User: The target is a STAS/SEC14 domain-containing protein from Flavobacteriaceae.

Target sequence: MFQSLKNSPFYKEAFNQLSYSFGTFYLFPGFVVAEINEGVVFSWEDHGKTVTEDIGNLYDENGEGLIYITNRVHNYSVNPIGWLQFYKSKYKLKAYVIVTYSKKGYSNTLLEKLFMSANIYRFTALEKAIEWAKKECLVSTSN

Starting nanobody, numbered sequentially along the chain: EVQLVESGGGVVQPGGSLRLSCVASRIDYEIKAMAWYRQTPGNQRDWLATISRKGYISYADSVKGRFTVSRDNAKNTVYLQMNSLRPEDTALYYCRDIVKAYWGQGTLVTVSS

A model of the two together, with the target as the first chain:
């Protein structure tokens, strides 16, 4: 039934939520779920720099250990050069995870792959992406 | 290598209190944003609370109002104050860096039934 994080059983597990005019970011141990608003043209200068700095302060991290899940419940576009600016600013990601619900939603991500240095994973269900991310965040647990 | 070390566990009666501590094994490692977890036999580790260096704090619903997370940056230590303990709080308690998989060995809390 749920595609949005707020309507999912995972909502209560987020330790923080960042809400902007352009989208909402839900913060979990080891990963972030982003939901960008319909029609946004997401760019580093207008959106990415501010949210990246805010998230970095909350995790005390440059992103190297963080999984970023983009939950594409709305259609928006990303200026893919923004990833170059992200990396030039010394930020990183452990993994880039794309959750799409349509062919158009997926095709909007294709140019980002050219500029993304992290491994890219795709899911068609938010639950599966989050369960995968949780397992990846528990890597040093024995037995 | 960095290891986290939990302490302060023990046996307590229902309604009692305990304070857990989390420190780093290396003196030159500054503890970053941290989370507390607990685990009962046969189950996954459950997230309880998170605290960042800047003082952003959050709690799982199951412990809100009874548990308080805090930190002392001068001592490079993170704490979990547990009040109004119940038998269902019996578990092995862990601290971890909320990004990296730096875990401790855990400290056992037993609340007698």
């Amino acid at each position: 039934m749920f595609q949005s994080l707020k309507n999912s059983p995972f909502y209560k597990e987020a330790f923080n939520q960042l809400s902007y005019s352009f989208g909402t970011f839900y913060l979990f141990p080891g990963f972030v779920v982003a939901e960008i608003n319909e029609g946004v043209v997401f760019s580093w200068e207008d959106h990415g720099k501010t949210v990246t700095e805010d998230i970095g302060n909350l995790y005390d991290e440059n992103g190297e250990g963080l999984i970023y899940i983009t939950n594409r419940v709305h259609n928006y576009s990303v200026n893919p050069i923004g990833w170059l600016q992200f990396y030039k600013s010394k930020y990183k990601l452990k993994a880039y995870v794309i959750v799409t619900y349509s062919k158009k939603g997926y095709s909007n991500t294709l140019l980002e792959k050219l500029f993304m240095s992290a491994n890219i994973y795709r899911f068609t269900a938010l639950e599966k992406a989050i369960e995968w991310a949780k397992k990846e965040c528990l890597v040093s647990t024995s037995n | 290598e960095v290891q986290l070390v939990e302490s302060g566990g023990g046996v307590v009666q229902p309604g009692g209190s305990l304070r857990l501590s989390c420190v780093a094994s290396r003196i030159d490692y500054e503890i970053k944003a941290m989370a507390w977890y607990r685990q009962t036999p046969g189950n996954q580790r459950d997230w309880l609370a998170t605290i960042s260096r800047k003082g952003y704090i959050s709690y799982a619903d199951s412990v809100k109002g009874r548990f308080t997370v805090s930190r002392d940056n001068a001592k490079n230590t993170v704490y979990l104050q547990m009040n109004s303990l119940r038998p269902e709080d019996t578990a092995l308690y862990y601290c971890r860096d909320i990004v990296k998989a730096y875990w401790g060995q855990g400290t056992l809390v037993t609340v007698s039934s």

Model: All structures and binding effects here are computed, not measured.

User: Round one is Ala33→Leu/Lys54→Asp. The binder's Ala33, in CDR1, packs against target Tyr59 and Asp60, and its backbone hydrogen-bonds to Asp60. Lys54, in CDR2, grazes target Asn57. What's the effect on binding?

Model: Negative, by prediction. No reliable bound arrangement emerges. Leucine may crowd the site, or aspartate may repel target Asp60, but the pair can't separate these explanations.

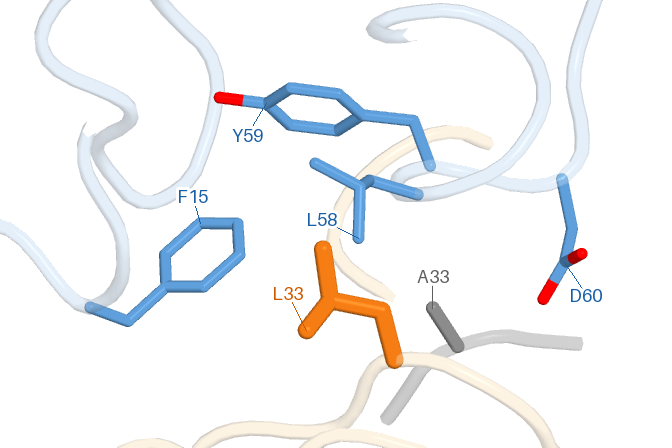
Ala33→Leu near target Phe15, Leu58, Tyr59 and Asp60, with the old side chain gray, the new one orange and target residues blue. Dashes in these pictures mark polar contacts in a single prediction; some don't hold up in repeat predictions, and the text doesn't count them.

User: Now Ala33→Leu alone, at that same contact with target Tyr59 and Asp60. True or false: binding changes very little from the start.

Model: False; predicted binding deteriorates, again without a dependable placement. Leucine is enough to do harm, probably because its bulk holds the backbone away from target Asp60.

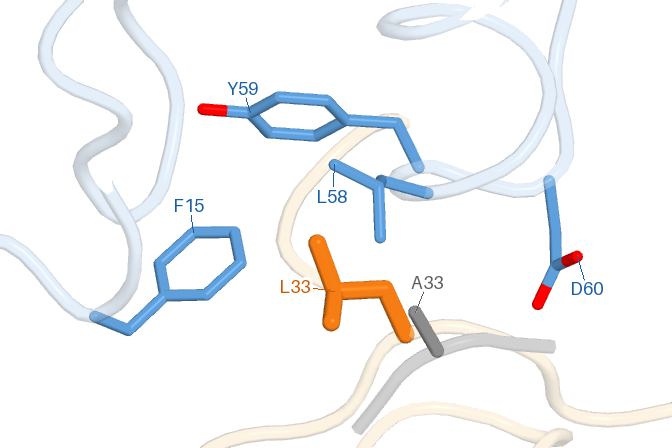
Ala33→Leu beside target Phe15, Leu58, Tyr59 and Asp60.

User: Ile98, in the binder's CDR3, rests against target Phe15 and Tyr59 and shares a backbone hydrogen bond with target Gly30. Classify Ile98→Tyr as affinity-enhancing, affinity-reducing or neutral.

Model: Affinity-reducing, as modelled. The complex becomes too uncertain to read contacts from. A long, polar-tipped ring may not fit where compact isoleucine meets two aromatics.

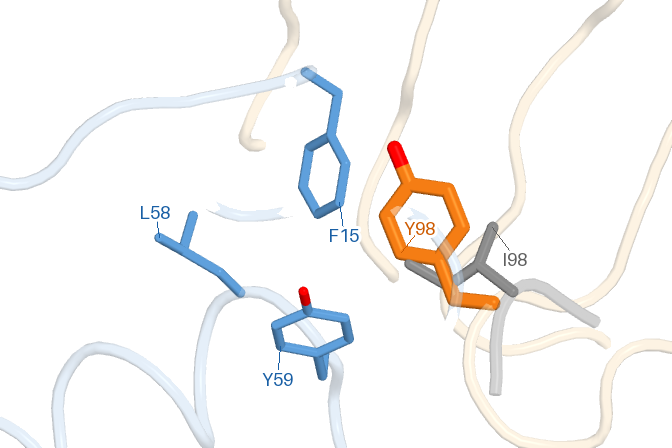
Ile98→Tyr with target Phe15, Leu58 and Tyr59.

User: The binder's Ile31, in CDR1, has no consistent target contact. What does Ile31→Leu do to binding?

Model: Positive, computationally, so this variant becomes the current lead. Leu31 makes no lasting contact either, although binder Ala101 now meets target Leu138. The effect may be indirect; the local contacts don't explain it.

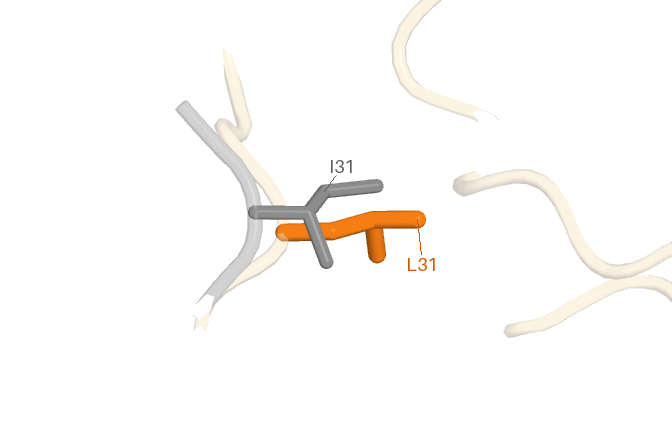
Ile31→Leu, with no target residue close enough to draw.

User: Ala33→His replaces the binder's methyl group against target Tyr59 and Asp60. True or false: compared with the current lead, binding hardly changes.

Model: False; predicted binding deteriorates sharply, and the nanobody has no convincing placement. As with leucine, the likely problem is too little room.

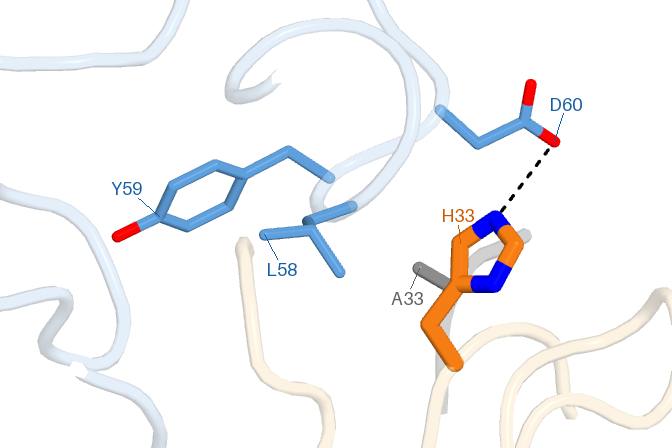
Ala33→His near target Leu58, Tyr59 and Asp60.

User: Ala33→Glu/Ser52→Lys changes that alanine along with a CDR2 serine that brushes target Asn57, Leu58 and Asp60. How would you classify it?

Model: Affinity-reducing, by prediction. The nanobody shifts, and its Glu33 lies against target Asp60, pairing two negative charges. Binder Lys52 hydrogen-bonds to the target's Asn57 backbone and touches Leu58, while framework Tyr37 reaches target Glu13 and Pro29. However, binder residues 33, 53 and 54 lose their hydrogen bonds, and Thr50 leaves target Phe15. Repulsion is plausible, though either substitution could contribute.

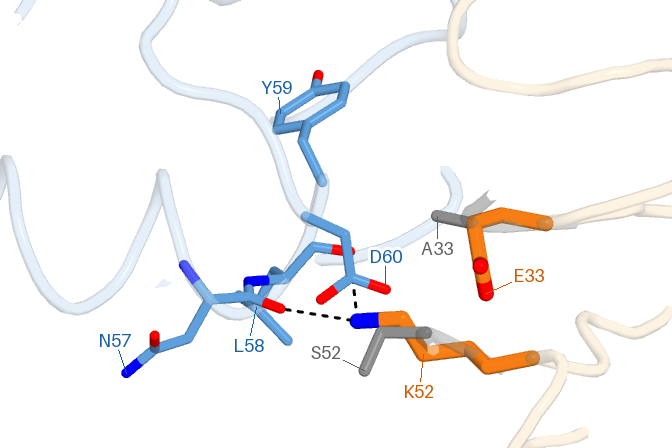
Ala33→Glu/Ser52→Lys with target Asn57, Leu58, Tyr59 and Asp60.

User: The binder's Arg96, in CDR3, lies against target Pro29. A verdict on the effect of Arg96→His?

Model: Negative, and strongly so in the prediction. No trustworthy complex forms. Arginine's long, flexible chain may offer the proline a surface that a short, rigid ring cannot.

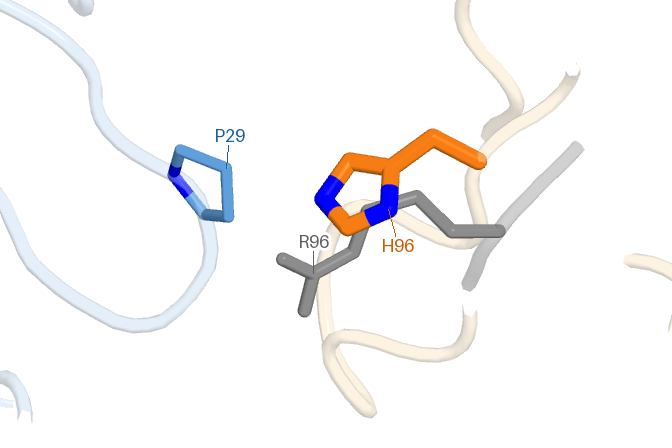
Arg96→His beside target Pro29.

User: Ser58, in the binder's CDR2, only skims target Phe15 and Asn16. True or false: Ser58→Asn leaves binding much as it is.

Model: False; predicted binding improves, and the substitution joins Leu31 in the current lead. Binder Asn58 hydrogen-bonds to the backbone of target Phe15. Its longer amide side chain apparently spans a gap that serine cannot.

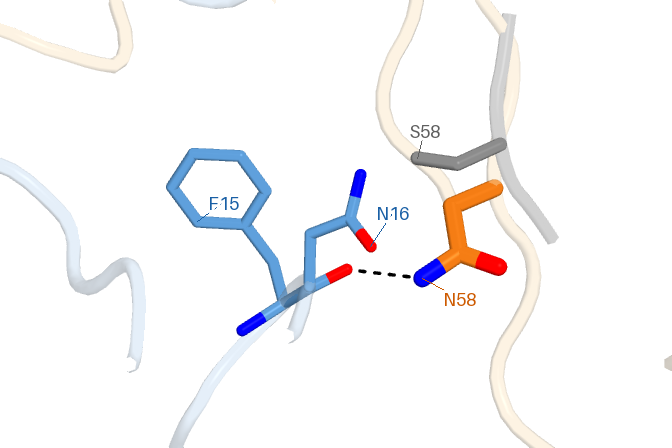
Ser58→Asn with target Phe15 and Asn16.

User: The binder's Tyr56, also in CDR2, covers target Asn57 and Leu58. Which class does Tyr56→Pro fall into?

Model: Affinity-reducing, as computed. Proline keeps only the contact with target Leu58, and binder Asn58 loses its hydrogen bond. A smaller surface and a constrained backbone could both matter.

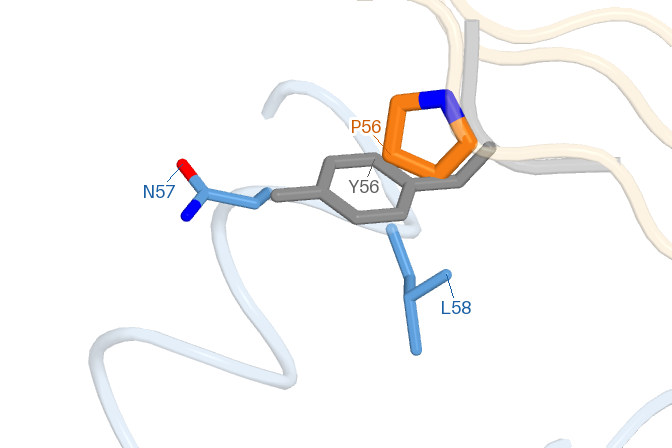
Tyr56→Pro near target Asn57 and Leu58.

User: Tyr56→Pro/Tyr102→Arg adds a change in CDR3, where the binder's Tyr102 grazes target Thr141. The effect against the current lead?

Model: Negative, by prediction. Binder Pro56 again touches only target Leu58, and Arg102 stays marginal. Binder Ser52 gains a hydrogen bond to the target's Asn57 backbone, which seemingly cannot make up for the missing ring at 56.

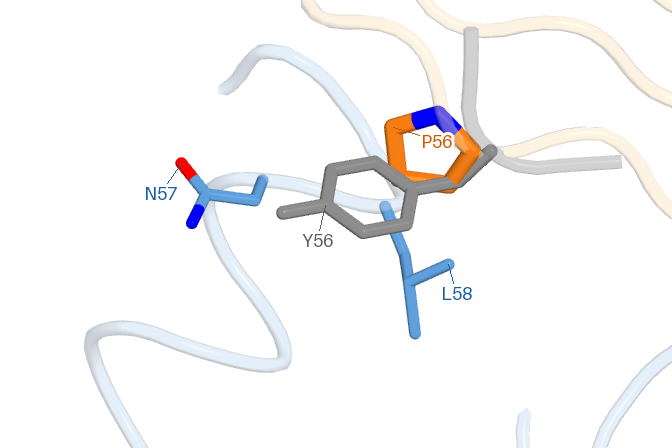
Tyr56→Pro beside target Asn57 and Leu58.

User: Ala33→Pro/Tyr56→Asn alters the binder's contacts with target Tyr59 and Asp60, and with Asn57 and Leu58. True or false: binding changes very little.

Model: False; modelled binding deteriorates greatly. Binder Pro33 still packs but loses the hydrogen bond to target Asp60, probably because proline has no backbone NH. Binder Asn56 holds no steady contact, Arg53 leaves target Asp60, and Ser52 leaves target Leu58, although Tyr37 reaches target Glu13 and Pro29. Neither substitution can be blamed alone.

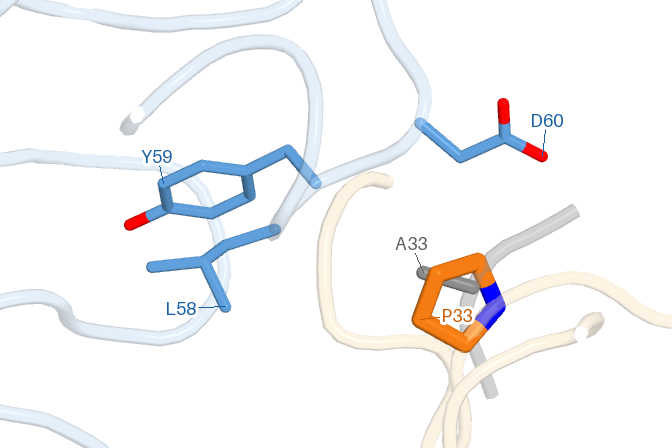
Ala33→Pro with target Leu58, Tyr59 and Asp60.

User: In the current lead's CDR2, Thr50 touches target Phe15, and Lys54 packs against and hydrogen-bonds to target Asn57. Classify Thr50→Val/Lys54→Met.

Model: Affinity-reducing, by a large predicted margin. Binder Val50 retains its contact, but Met54 disengages, and Ser52 and Tyr56 lose their packing. New contacts from binder Lys32, Arg45 and Trp47 don't compensate. Losing lysine's hydrogen-bonding tip may loosen the loop, though valine's part is unresolved.

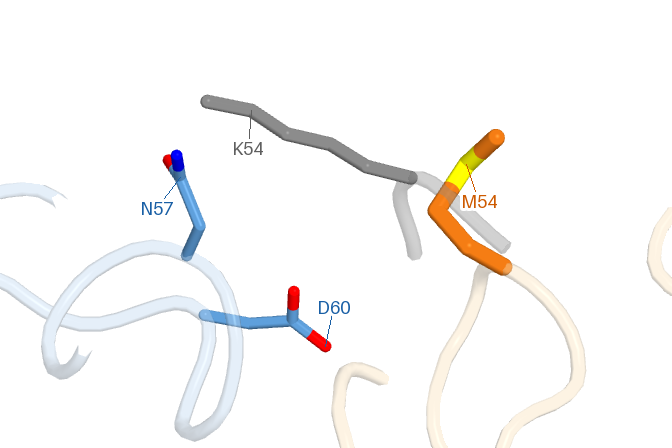
Lys54→Met near target Asn57 and Asp60.

User: In the binder's CDR3, Lys100 has no regular target contact and Ala101 touches target Leu138. What is the effect of Lys100→Arg/Ala101→Leu?

Model: Positive, as predicted, and both substitutions enter the current lead. Binder Arg100 stays unengaged, while Leu101 spans target Pro29, Cys137 and Leu138. Binder Ile98 also gains target Pro29, Asn58 meets target Asn16, and Ser52 hydrogen-bonds to the target's Asn57 backbone. Filling a hydrophobic patch is a plausible reason, but neither change appears alone.

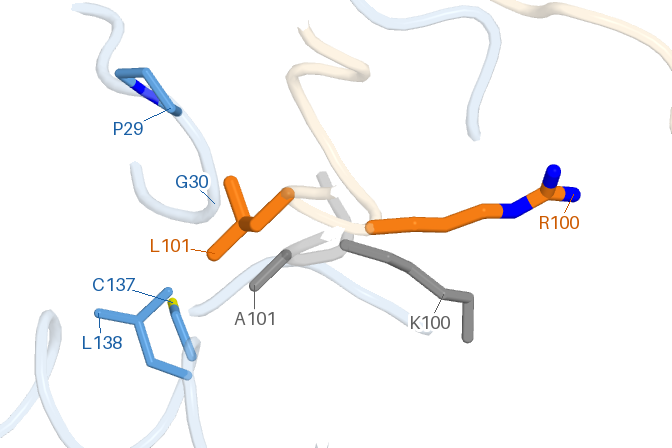
Lys100→Arg/Ala101→Leu with target Pro29, Gly30, Cys137 and Leu138.

User: Tyr56→Leu/Val99→Thr changes the binder's ring over target Asn57 and Leu58, plus a CDR3 valine nestled among target Tyr59, Glu61, Gly65 and Leu66. True or false: binding barely moves.

Model: False; predicted binding deteriorates markedly. Binder Leu56 keeps only target Asn57, and Thr99 only target Tyr59 and Glu61. The contacts just gained by binder Ser52 and Asn58 vanish. Leucine offers less surface, and threonine puts a hydroxyl where a methyl sat, so both may contribute.

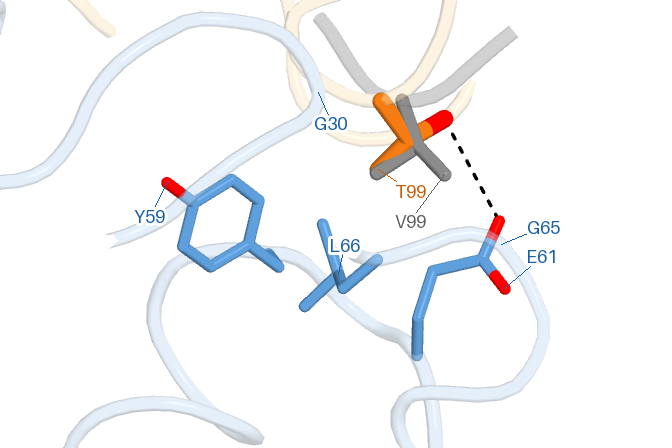
Val99→Thr among target Gly30, Tyr59, Glu61, Gly65 and Leu66.

User: The binder's Gly55, in CDR2, makes no persistent target contact. Is Gly55→Leu affinity-enhancing, affinity-reducing or neutral?

Model: Neutral, by prediction, so the current lead stands. Leucine finds no partner either, suggesting that this position lies clear of the interface.

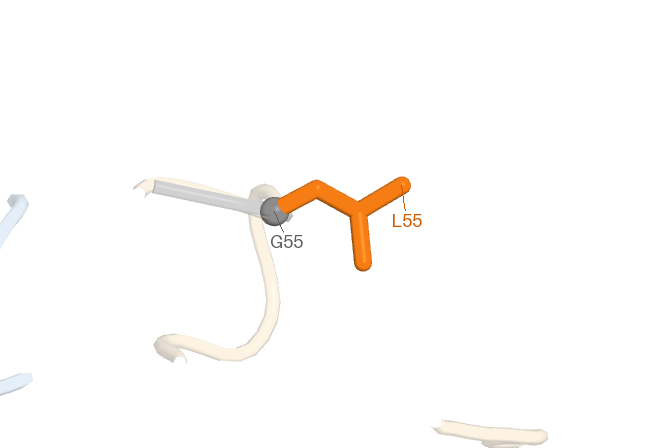
Gly55→Leu, with no target residue near enough to show.

User: Which design comes out best overall?

Model: The one carrying Ile31→Leu/Ser58→Asn/Lys100→Arg/Ala101→Leu. Its predicted binding is far better than the start's, and its interface is modelled with confidence.

Final sequence: EVQLVESGGGVVQPGGSLRLSCVASRIDYELKAMAWYRQTPGNQRDWLATISRKGYINYADSVKGRFTVSRDNAKNTVYLQMNSLRPEDTALYYCRDIVRLYWGQGTLVTVSS

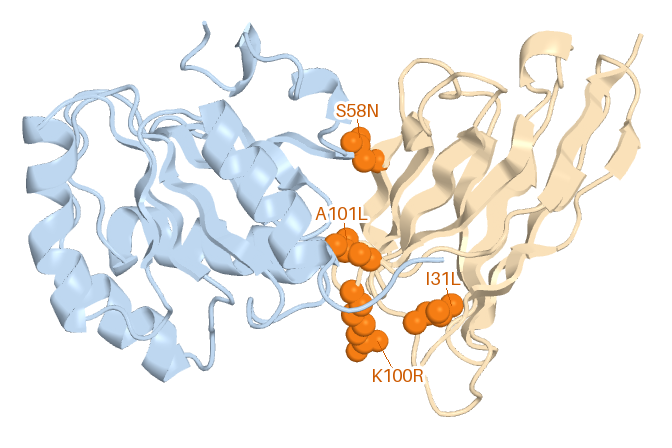
The final complex, with the target pale blue, the binder pale orange and the side chains that differ from the start as orange spheres.

User: What does this target want from a binder?

Model: The predictions favor a small alanine at binder position 33, whose backbone joins that of Arg53 in hydrogen-bonding to target Asp60. In CDR2, they favor Tyr56 over target Asn57 and Leu58, polar Ser52 and Lys54 bonding to target Asn57, and Asn58 reaching the backbone of target Phe15, whose contacts also include binder Trp47 and Thr50.

In CDR3, they favor long Arg96 against target Pro29, and aliphatic side chains nearby: Ile98 by target Phe15 and Tyr59, Val99 by target Tyr59 and Leu66, and Leu101 across target Pro29, Cys137 and Leu138. The evidence for binder positions 50, 52, 54, 99 and 101 comes only from paired substitutions, and the benefit of Leu31 remains unexplained.

The predictions argue against bulk at binder position 33, histidine at 96, tyrosine at 98 and proline at 56. More tentatively, they disfavor acid or proline at 33, other smaller residues at 56, losing the lysine at 54, and polarity at 99.